Mutating a nanobody against a DUF4402 domain

The binder covers two strands and the C-terminal tail of a DUF4402 domain-containing protein from Pseudomonadota, a surface that mixes exposed backbone with hydrophobic and charged side chains. All structures and binding outcomes here are computer predictions, not measurements.

Target: MKSVVVALIALFTLHLAYNASSATTADISTHNSDQFYDINMEILVSGEITSKPRIILKVGGSGSIELSSDEDNYLIAVQTGSPQIESGEVLVPTSFDFTYETQGEAGKINTRMNLPLGQTVYLGSKTNMDGDVQLNASINVIAEAPKW

Starting nanobody: EVQLQASGGGLVQAGGSLRLSCAASGRTFSTRTMAWFRQAPGKEREFVTAINWDGSLRSYTDSVKGRFTISRDNAKNTVYLEMNSLKPEDTAVYYCATNKRPGDFIIFEDPGYYYWGQGTQVTVSS

In silico complex, binder last:
């Protein structure tokens, strides 16, 4: 009884979760109009942080930023997916396309990664004549955009 | 409190240019991210561009990159949007917005912004 009922409930739950995944996707989209990723990035040149840009995107959203200083130009494009559970851990699919021009050199770091929450993760680096250019990021889920 | 006034809209032919201004009142302009959103008829309001307090951090939606330039003049409490190579799909009411908290971050979604201007109409004829 329990095993058969659990299996039938799981099968109907998967079917209801598929139809409710359309409704749950609409519910997630409705709730995710109230839920966002808080993404903090670090750009390091020669081992020192030069910029700490921060962006806020809705879950599954994307955006790009440009950073300018006297002699440095950075472009970061970020794409995100919905949170996934892998081995009991929440992971966020992400794509980071980082283009830089610094110290007279230019380069790119392109990374596709499932990020854990709350941890600063190394995304990649490029060796330049005067040292490495490196990108790190962390991602968290927040219930609402920081609207007062 | 902050009041925002967007201006500079108008009717232009495709390929033309416009410069929008958003004048801010109150004490918040020089410490806040400023953003432009737009809303075409029958569509949801969408992010266009944003600039942080000192102009070092900027963002553009893909459809306007290379054509639109955001800038700010903190002495005049004004943010500008220079729009070049305008297309009919740029036709919309353009809104400027900012958040209530000082911050060095860009929010791509309109629920994240507290103060909104009334908007200025941009119409691009083919």
């Amino acid at each position: 009884m329990k095993s058969v009922v659990v299996a039938l409930i799981a099968l109907f739950t998967l079917h209801l979760a598929y139809n409710a995944s359309s409704a749950t996707t609409a519910d997630i989209s409705t709730h995710n109009s109230d839920q966002f990723y808080d993404i903090n990035m670090e750009i390091l040149v020669s081992g020192e942080i030069t910029s700490k840009p921060r962006i806020i995107l809705k879950v599954g959203g994307s955006g790009s930023i440009e950073l300018s200083s006297d002699e440095d130009n950075y472009l970061i494009a970020v794409q995100t997916g919905s949170p996934q559970i892998e081995s009991g851990e929440v992971l966020v699919p992400t794509s980071f396309d980082f283009t830089y021009e610094t110290q007279g050199e230019a380069g790119k770091i392109n990374t596709r990664m499932n990020l854990p929450l709350g941890q600063t993760v190394y995304l990649g680096s490029k060796t330049n004549m005067d040292g490495d250019v490196q990108l790190n990021a962390s991602i968290n889920v927040i219930a609402e955009a920081p609207k007062w | 409190e902050v009041q925002l006034q967007a201006s500079g809209g108008g009717l232009v032919q495709a390929g033309g240019s416009l410069r929008l201004s958003c004048a801010a009142s109150g004490r918040t302009f020089s410490t806040r991210t400023m953003a432009w959103f737009r809303q075409a008829p029958g569509k949801e309001r969408e992010f266009v561009t944003a600039i942080n307090w000192d102009g070092s951090l900027r963002s553009y939606t893909d459809s306007v990159k290379g054509r639109f330039t955001i800038s700010r003049d903190n002495a005049k409490n004004t943010v500008y949007l220079e729009m070049n190579s305008l297309k009919p799909e740029d036709t919309a009411v353009y809104y400027c917005a900012t958040n209530k908290r000082p911050g060095d971050f860009i929010i791509f979604e309109d629920p994240g912004y507290y103060y909104w201007g009334q908007g200025t109409q941009v119409t691009v004829s083919s």

Numbering is sequential along each chain, rather than by an antibody scheme. At the start, the nanobody's CDR2 runs along target S64 to S68, and its CDR3 along target R54 to K58. Each step mutates the parent sequence, meaning the best nanobody so far.

1. Problem: Binder K100 grazes target W148, I106 pairs its backbone with target R54 and I56, and E109 rests on target F36 and K58. Is predicted binding stronger or weaker with K100->W/I106->L/E109->Q? Solution: Much weaker. The model cannot place the variant reliably. Leucine may suit strand pairing less than beta-branched isoleucine, though any of the mutations could be responsible.

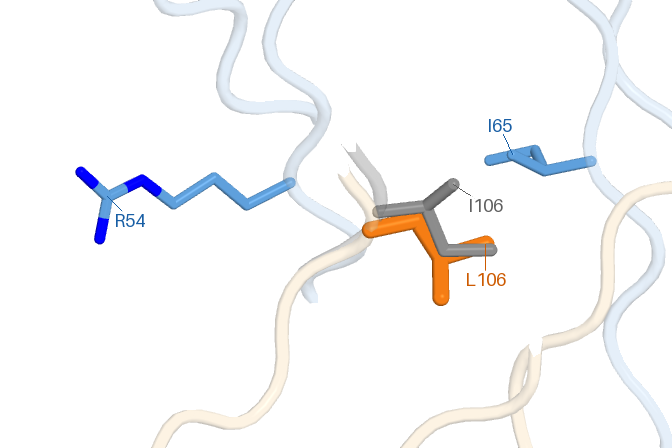
I106->L near target R54 and I65, with the old side chain gray, the new one orange and target residues blue. In every panel, a dashed line is a polar contact in that particular model; the text counts only contacts that most of the models share.

2. Problem: Binder W53 and R101 have no lasting contacts, while E109 meets target F36 and K58. Is W53->S/R101->V/E109->D bad news for predicted binding? Solution: No, it rises greatly, and all three mutations enter the parent sequence. S53 stays uninvolved, V101 packs and pairs backbones with target W148, and D109 adds a hydrogen bond to target K58's backbone. Binder K100 now meets target K147, and binder P111 meets target F36. A better-anchored CDR3 probably explains the shared gain.

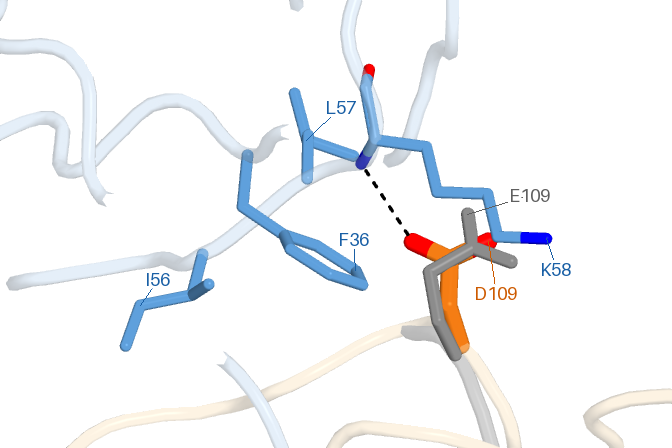
E109->D beside target F36, I56, L57 and K58.

3. Problem: Binder F108 lies against target I55, L57, G63 and S64 and pairs backbones with target I56; P111 touches target F36. Is F108->H/P111->S predicted to bind worse than the parent sequence? Solution: Yes, far worse. No dependable binding mode emerges. Polar histidine may suit this greasy patch poorly, and losing proline may loosen the loop.

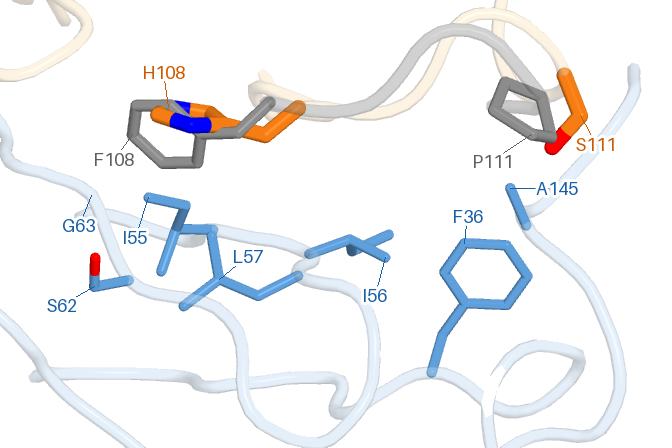
F108->H/P111->S with target F36, I55, I56 and L57.

4. Problem: Binder D104 has no stable contact, F105 leans on target R54 and I56, and I107 on target I56 and W148. Suppose D104->L/F105->Y/I107->T were present: would predicted binding be poorer? Solution: Yes, much poorer. L104 brushes target R54, Y105 also reaches target W148, and T107 hydrogen-bonds to target I56's backbone. But binder K100 and V101 lose their backbone bonds to target W148, and K100 leaves target K147. Losing isoleucine's hydrophobic support may release the tail.

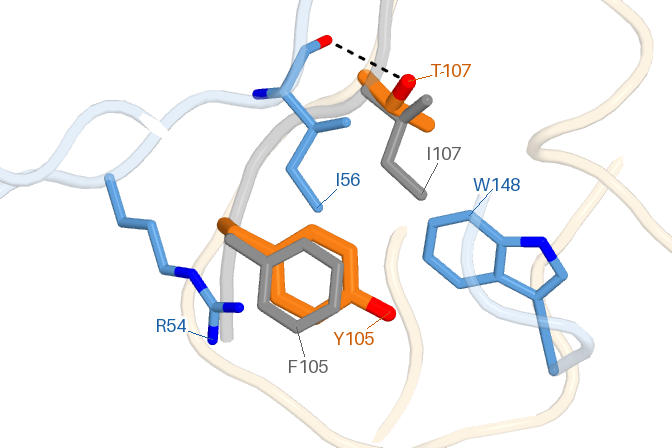
F105->Y/I107->T beside target R54, I56 and W148.

5. Problem: Binder F108 covers the patch around target I55 and L57, P111 meets target F36, and G112 skims target A145 and W148. Does F108->W/P111->K/G112->S make modelled binding stronger or weaker? Solution: Far weaker, with the placement left uncertain. Tryptophan may be too large here, or the loop may need its proline and glycine to turn.

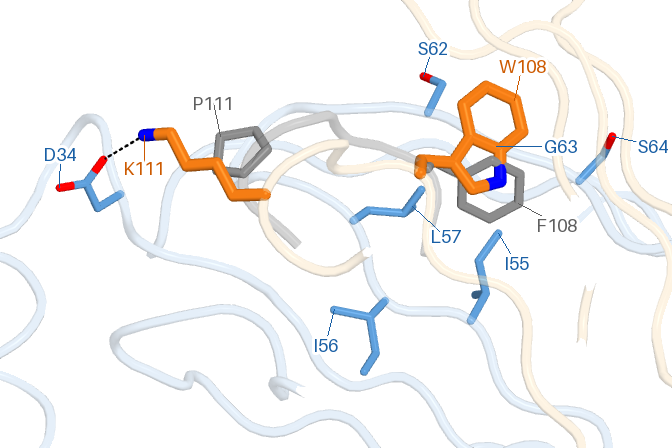
F108->W/P111->K among target D34, I55, I56 and L57.

6. Problem: Binder L57 nestles against target P53, I65 and L67, and P111 against target F36. Is L57->P/P111->L bad news for expected binding? Solution: Yes, it suffers badly, and no convincing complex forms. Proline restricts the backbone and could distort CDR2's strand, although its effect is not isolated.

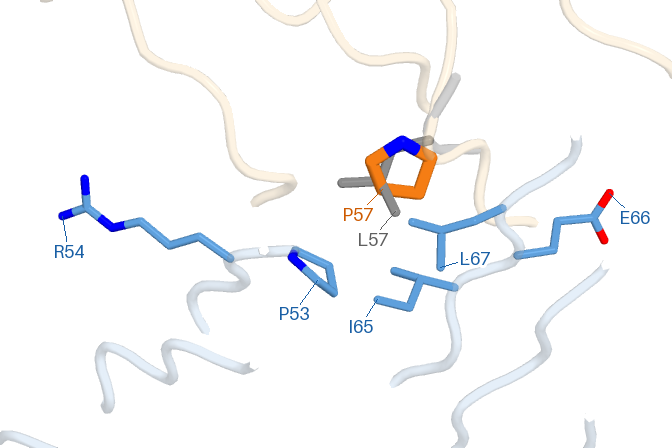
L57->P, overlaid on the parent's pose, near target P53, I65 and L67.

7. Problem: Binder R58 pairs backbones with target E66, I107 touches target I56 and W148, and D109 contacts target F36 and K58, bonding to the latter's backbone. Is R58->Y/I107->L/D109->E computed to bind worse? Solution: Yes, far worse, without a reliable docking position. Removing a positive charge near acidic target E66 may contribute, as may reshaping the CDR3 side chains.

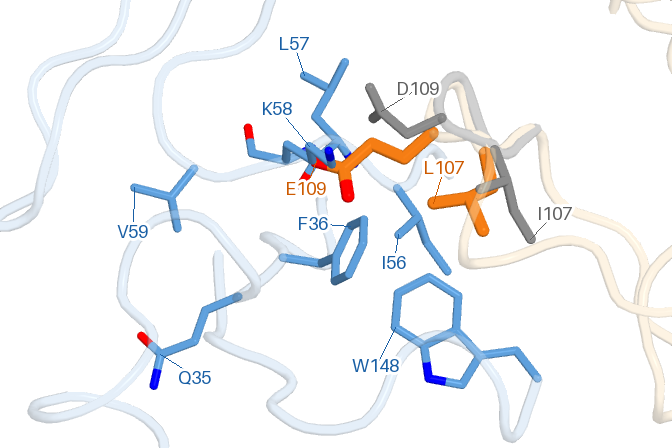
D109->E/I107->L, overlaid on the parent's pose, near target F36, I56, K58 and W148.

8. Problem: Binder L57 sits on target P53, I65 and L67, R58 alongside target E66, and I107 on target I56 and W148. With L57->I/R58->Y/I107->R, would the nanobody be a poorer predicted binder? Solution: Yes, much poorer. The model settles on no trustworthy arrangement. A charge between hydrophobic target residues is one plausible cause.

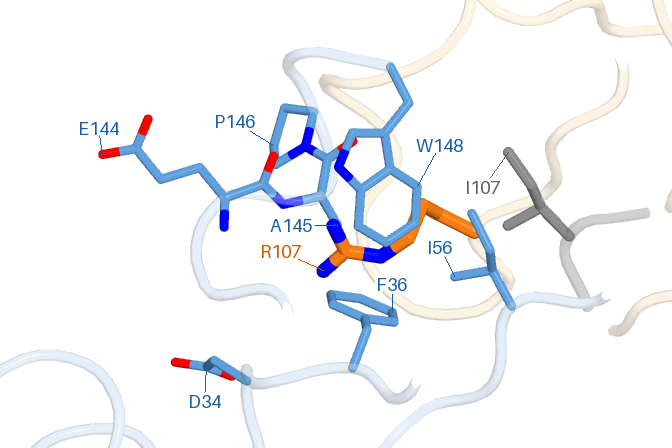
I107->R, overlaid on the parent's pose, near target F36, I56 and W148.

9. Problem: Binder R58 bonds through its backbone to target E66, and P111 rests on target F36. Is predicted binding stronger or weaker with R58->L/P111->L? Solution: Much weaker. L58 keeps the backbone bond, but the nanobody shifts and L111 only grazes target F36. Binder K100 leaves target K147, and binder D109 loses its bond to target K58's backbone. Proline may have been holding CDR3 in shape.

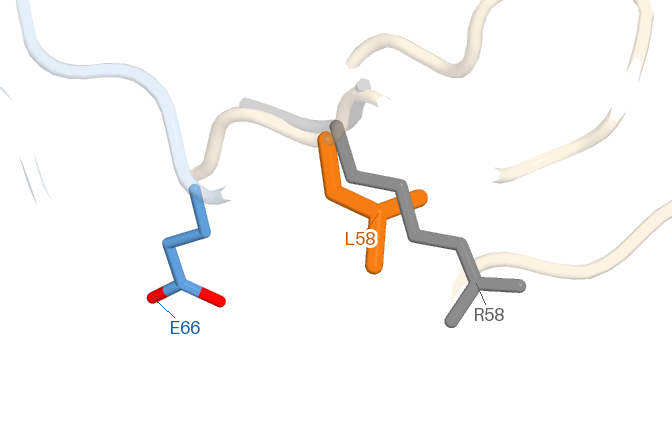
R58->L beside target E66.

10. Problem: Binder V101 packs and pairs backbones with target W148, while F105 covers target R54 and I56. Is V101->I/F105->D bad news for modelled binding? Solution: Yes, it falls steeply, and the interface is unresolved. Aspartate could attract target R54, but probably cannot replace a ring's hydrophobic packing.

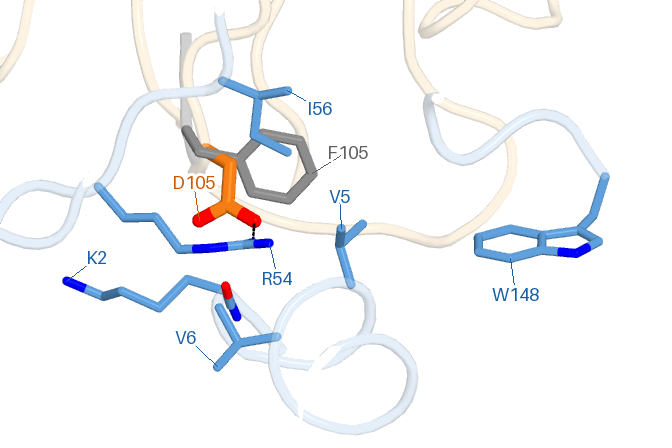
F105->D with target R54, I56 and W148.

11. Problem: Binder F108 contacts target I55, L57, G63 and S64, whereas Y114 has no persistent partner. Is F108->H/Y114->H predicted to bind worse than the parent sequence? Solution: Yes, far worse, with no credible placement. Histidine at 108 recurs from step 3, which casts suspicion on it without isolating it.

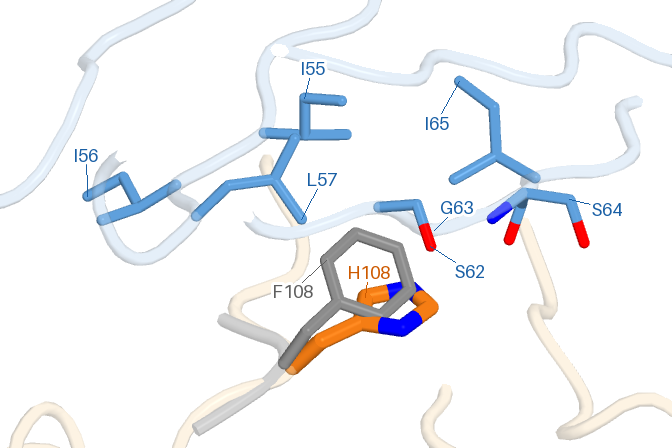
F108->H, overlaid on the parent's pose, near target I55, I56, L57 and G63.

12. Problem: Binder D109 engages target F36 and K58, and G112 lightly touches target A145 and W148. Suppose D109->Y/G112->V were present: would expected binding be poorer? Solution: Yes, much poorer. The complex is too uncertain to read contacts from. Valine may crowd the target's tail or forbid a bend that glycine allows.

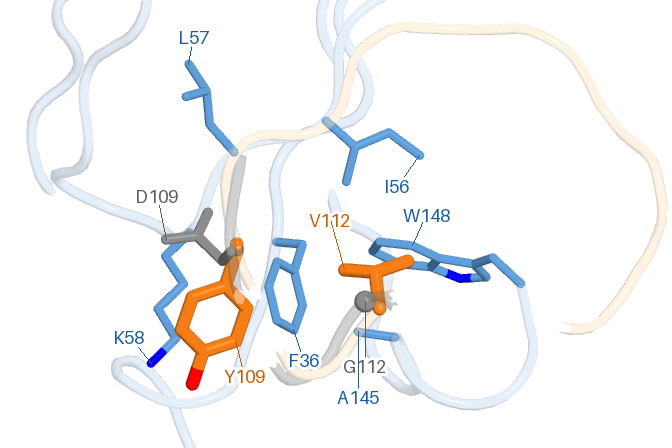
D109->Y/G112->V, overlaid on the parent's pose, near target F36, K58, A145 and W148.

13. Problem: Binder I107 lies on target I56 and W148, F108 on the patch around target I55, and Y114 has no regular contact. Does I107->T/F108->S/Y114->W give stronger or weaker predicted binding? Solution: Far weaker, and the model finds no firm fit. Smaller polar side chains at 107 and 108 probably strip away hydrophobic packing.

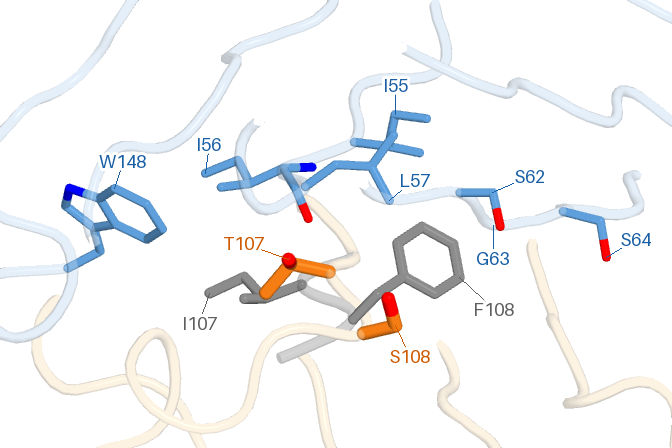
F108->S/I107->T, overlaid on the parent's pose, near target I55, I56, L57 and W148.

14. Problem: Binder N99 touches target W148, and D109 meets target F36 and K58, bonding to the latter's backbone. Is N99->M/D109->Y bad news for predicted binding? Solution: No, it rises, and both mutations join the parent sequence. M99 stays against target W148. Y109 packs against target F36, I56 and K58 and hydrogen-bonds to target W148 and the backbone of target P146. The tail's partners change: binder P111 replaces K100 at target K147, and binder G112 pairs backbones with target W148 as V101 lets go. Tyrosine seems to bridge strand and tail, though methionine may share the credit. Step 12's loss therefore probably involves G112->V.

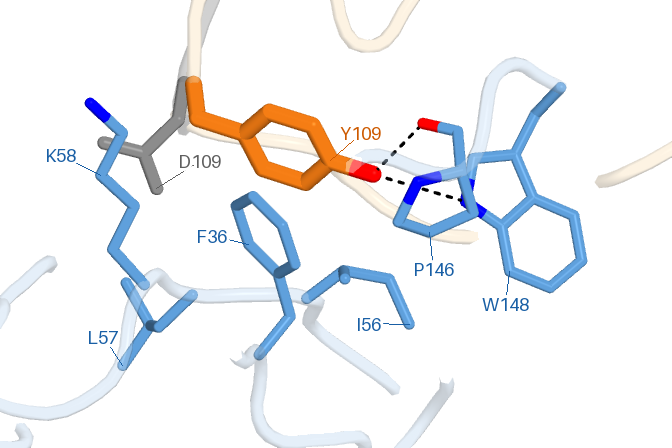
D109->Y with target F36, I56, K58, P146 and W148.

15. Problem: Binder R58 pairs with target E66, while S59 bonds to target S64's backbone and touches target I65. Is R58->N/S59->T computed to bind worse? Solution: Yes, far worse, and its position becomes doubtful. Arginine's charge may matter again, or threonine's extra methyl group may crowd the strand.

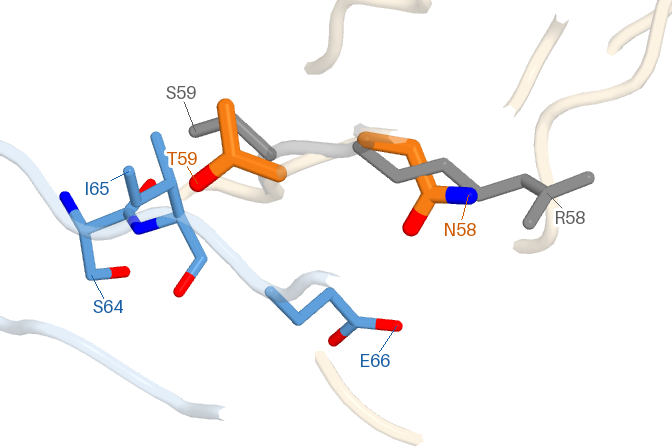
S59->T/R58->N, overlaid on the parent's pose, near target S64, I65 and E66.

16. Problem: Binder S56 and G112 pair backbones with target S68 and W148 respectively, and L57 meets target P53, I65 and L67. With S56->V/L57->F/G112->R, would predicted binding be poorer? Solution: Yes, much poorer, with no well-defined complex. Each mutation adds bulk where the chains approach closely, so crowding is plausible.

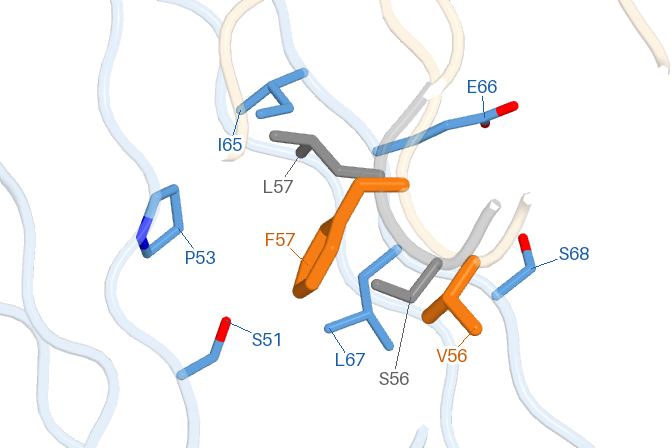
L57->F/S56->V near target P53, I65, L67 and S68.

17. Problem: Binder S59 contacts target S64 and I65, and Y109 links target F36, I56 and K58 to the tail. Is modelled binding stronger or weaker with S59->N/Y109->H? Solution: Much weaker, and no placement is convincing. Histidine probably lacks tyrosine's reach, while asparagine may not fit where serine does.

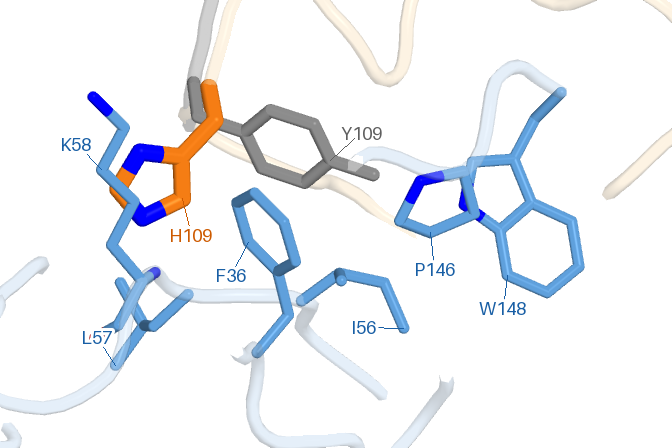
Y109->H, overlaid on the parent's pose, near target F36, K58, P146 and W148.

The best design comes from step 14 and carries W53->S/N99->M/R101->V/E109->Y. It is predicted to bind far better than the starting nanobody, through a confidently modelled interface.

Final nanobody: EVQLQASGGGLVQAGGSLRLSCAASGRTFSTRTMAWFRQAPGKEREFVTAINSDGSLRSYTDSVKGRFTISRDNAKNTVYLEMNSLKPEDTAVYYCATMKVPGDFIIFYDPGYYYWGQGTQVTVSS

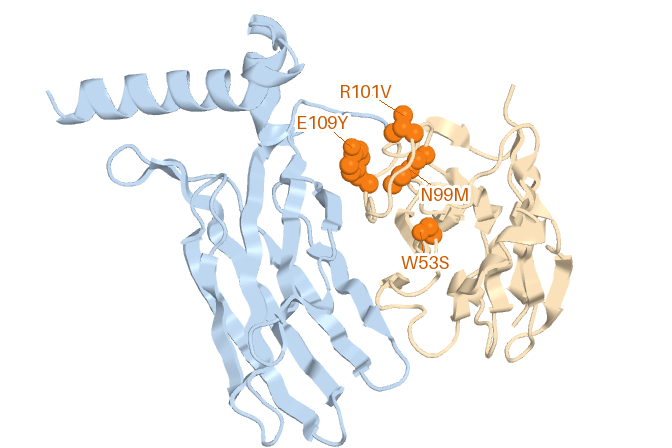
The final complex, with the target pale blue, the binder pale orange and side chains that differ from the start as orange spheres.

What does this target want? The predictions favor backbone pairing along both strands, together with a grip on the tail. In CDR2, they favor leucine at 57 against target P53, I65 and L67, arginine at 58 beside target E66, and small serines at 56 and 59. In CDR3, they favor hydrophobic F105, I106, I107 and F108 along target R54 to L57. A tyrosine at 109 reaches from target F36 to the tail, M99 packs against target W148, and P111 and G112 lie along target K147 and W148.

The predictions discourage polar or charged replacements at 105, 107 and 108, extra bulk at 108 and 112, and loss of R58 or P111. Even conservative swaps appear in variants that fare poorly. Because every step combines mutations, these preferences remain inferences about individual positions.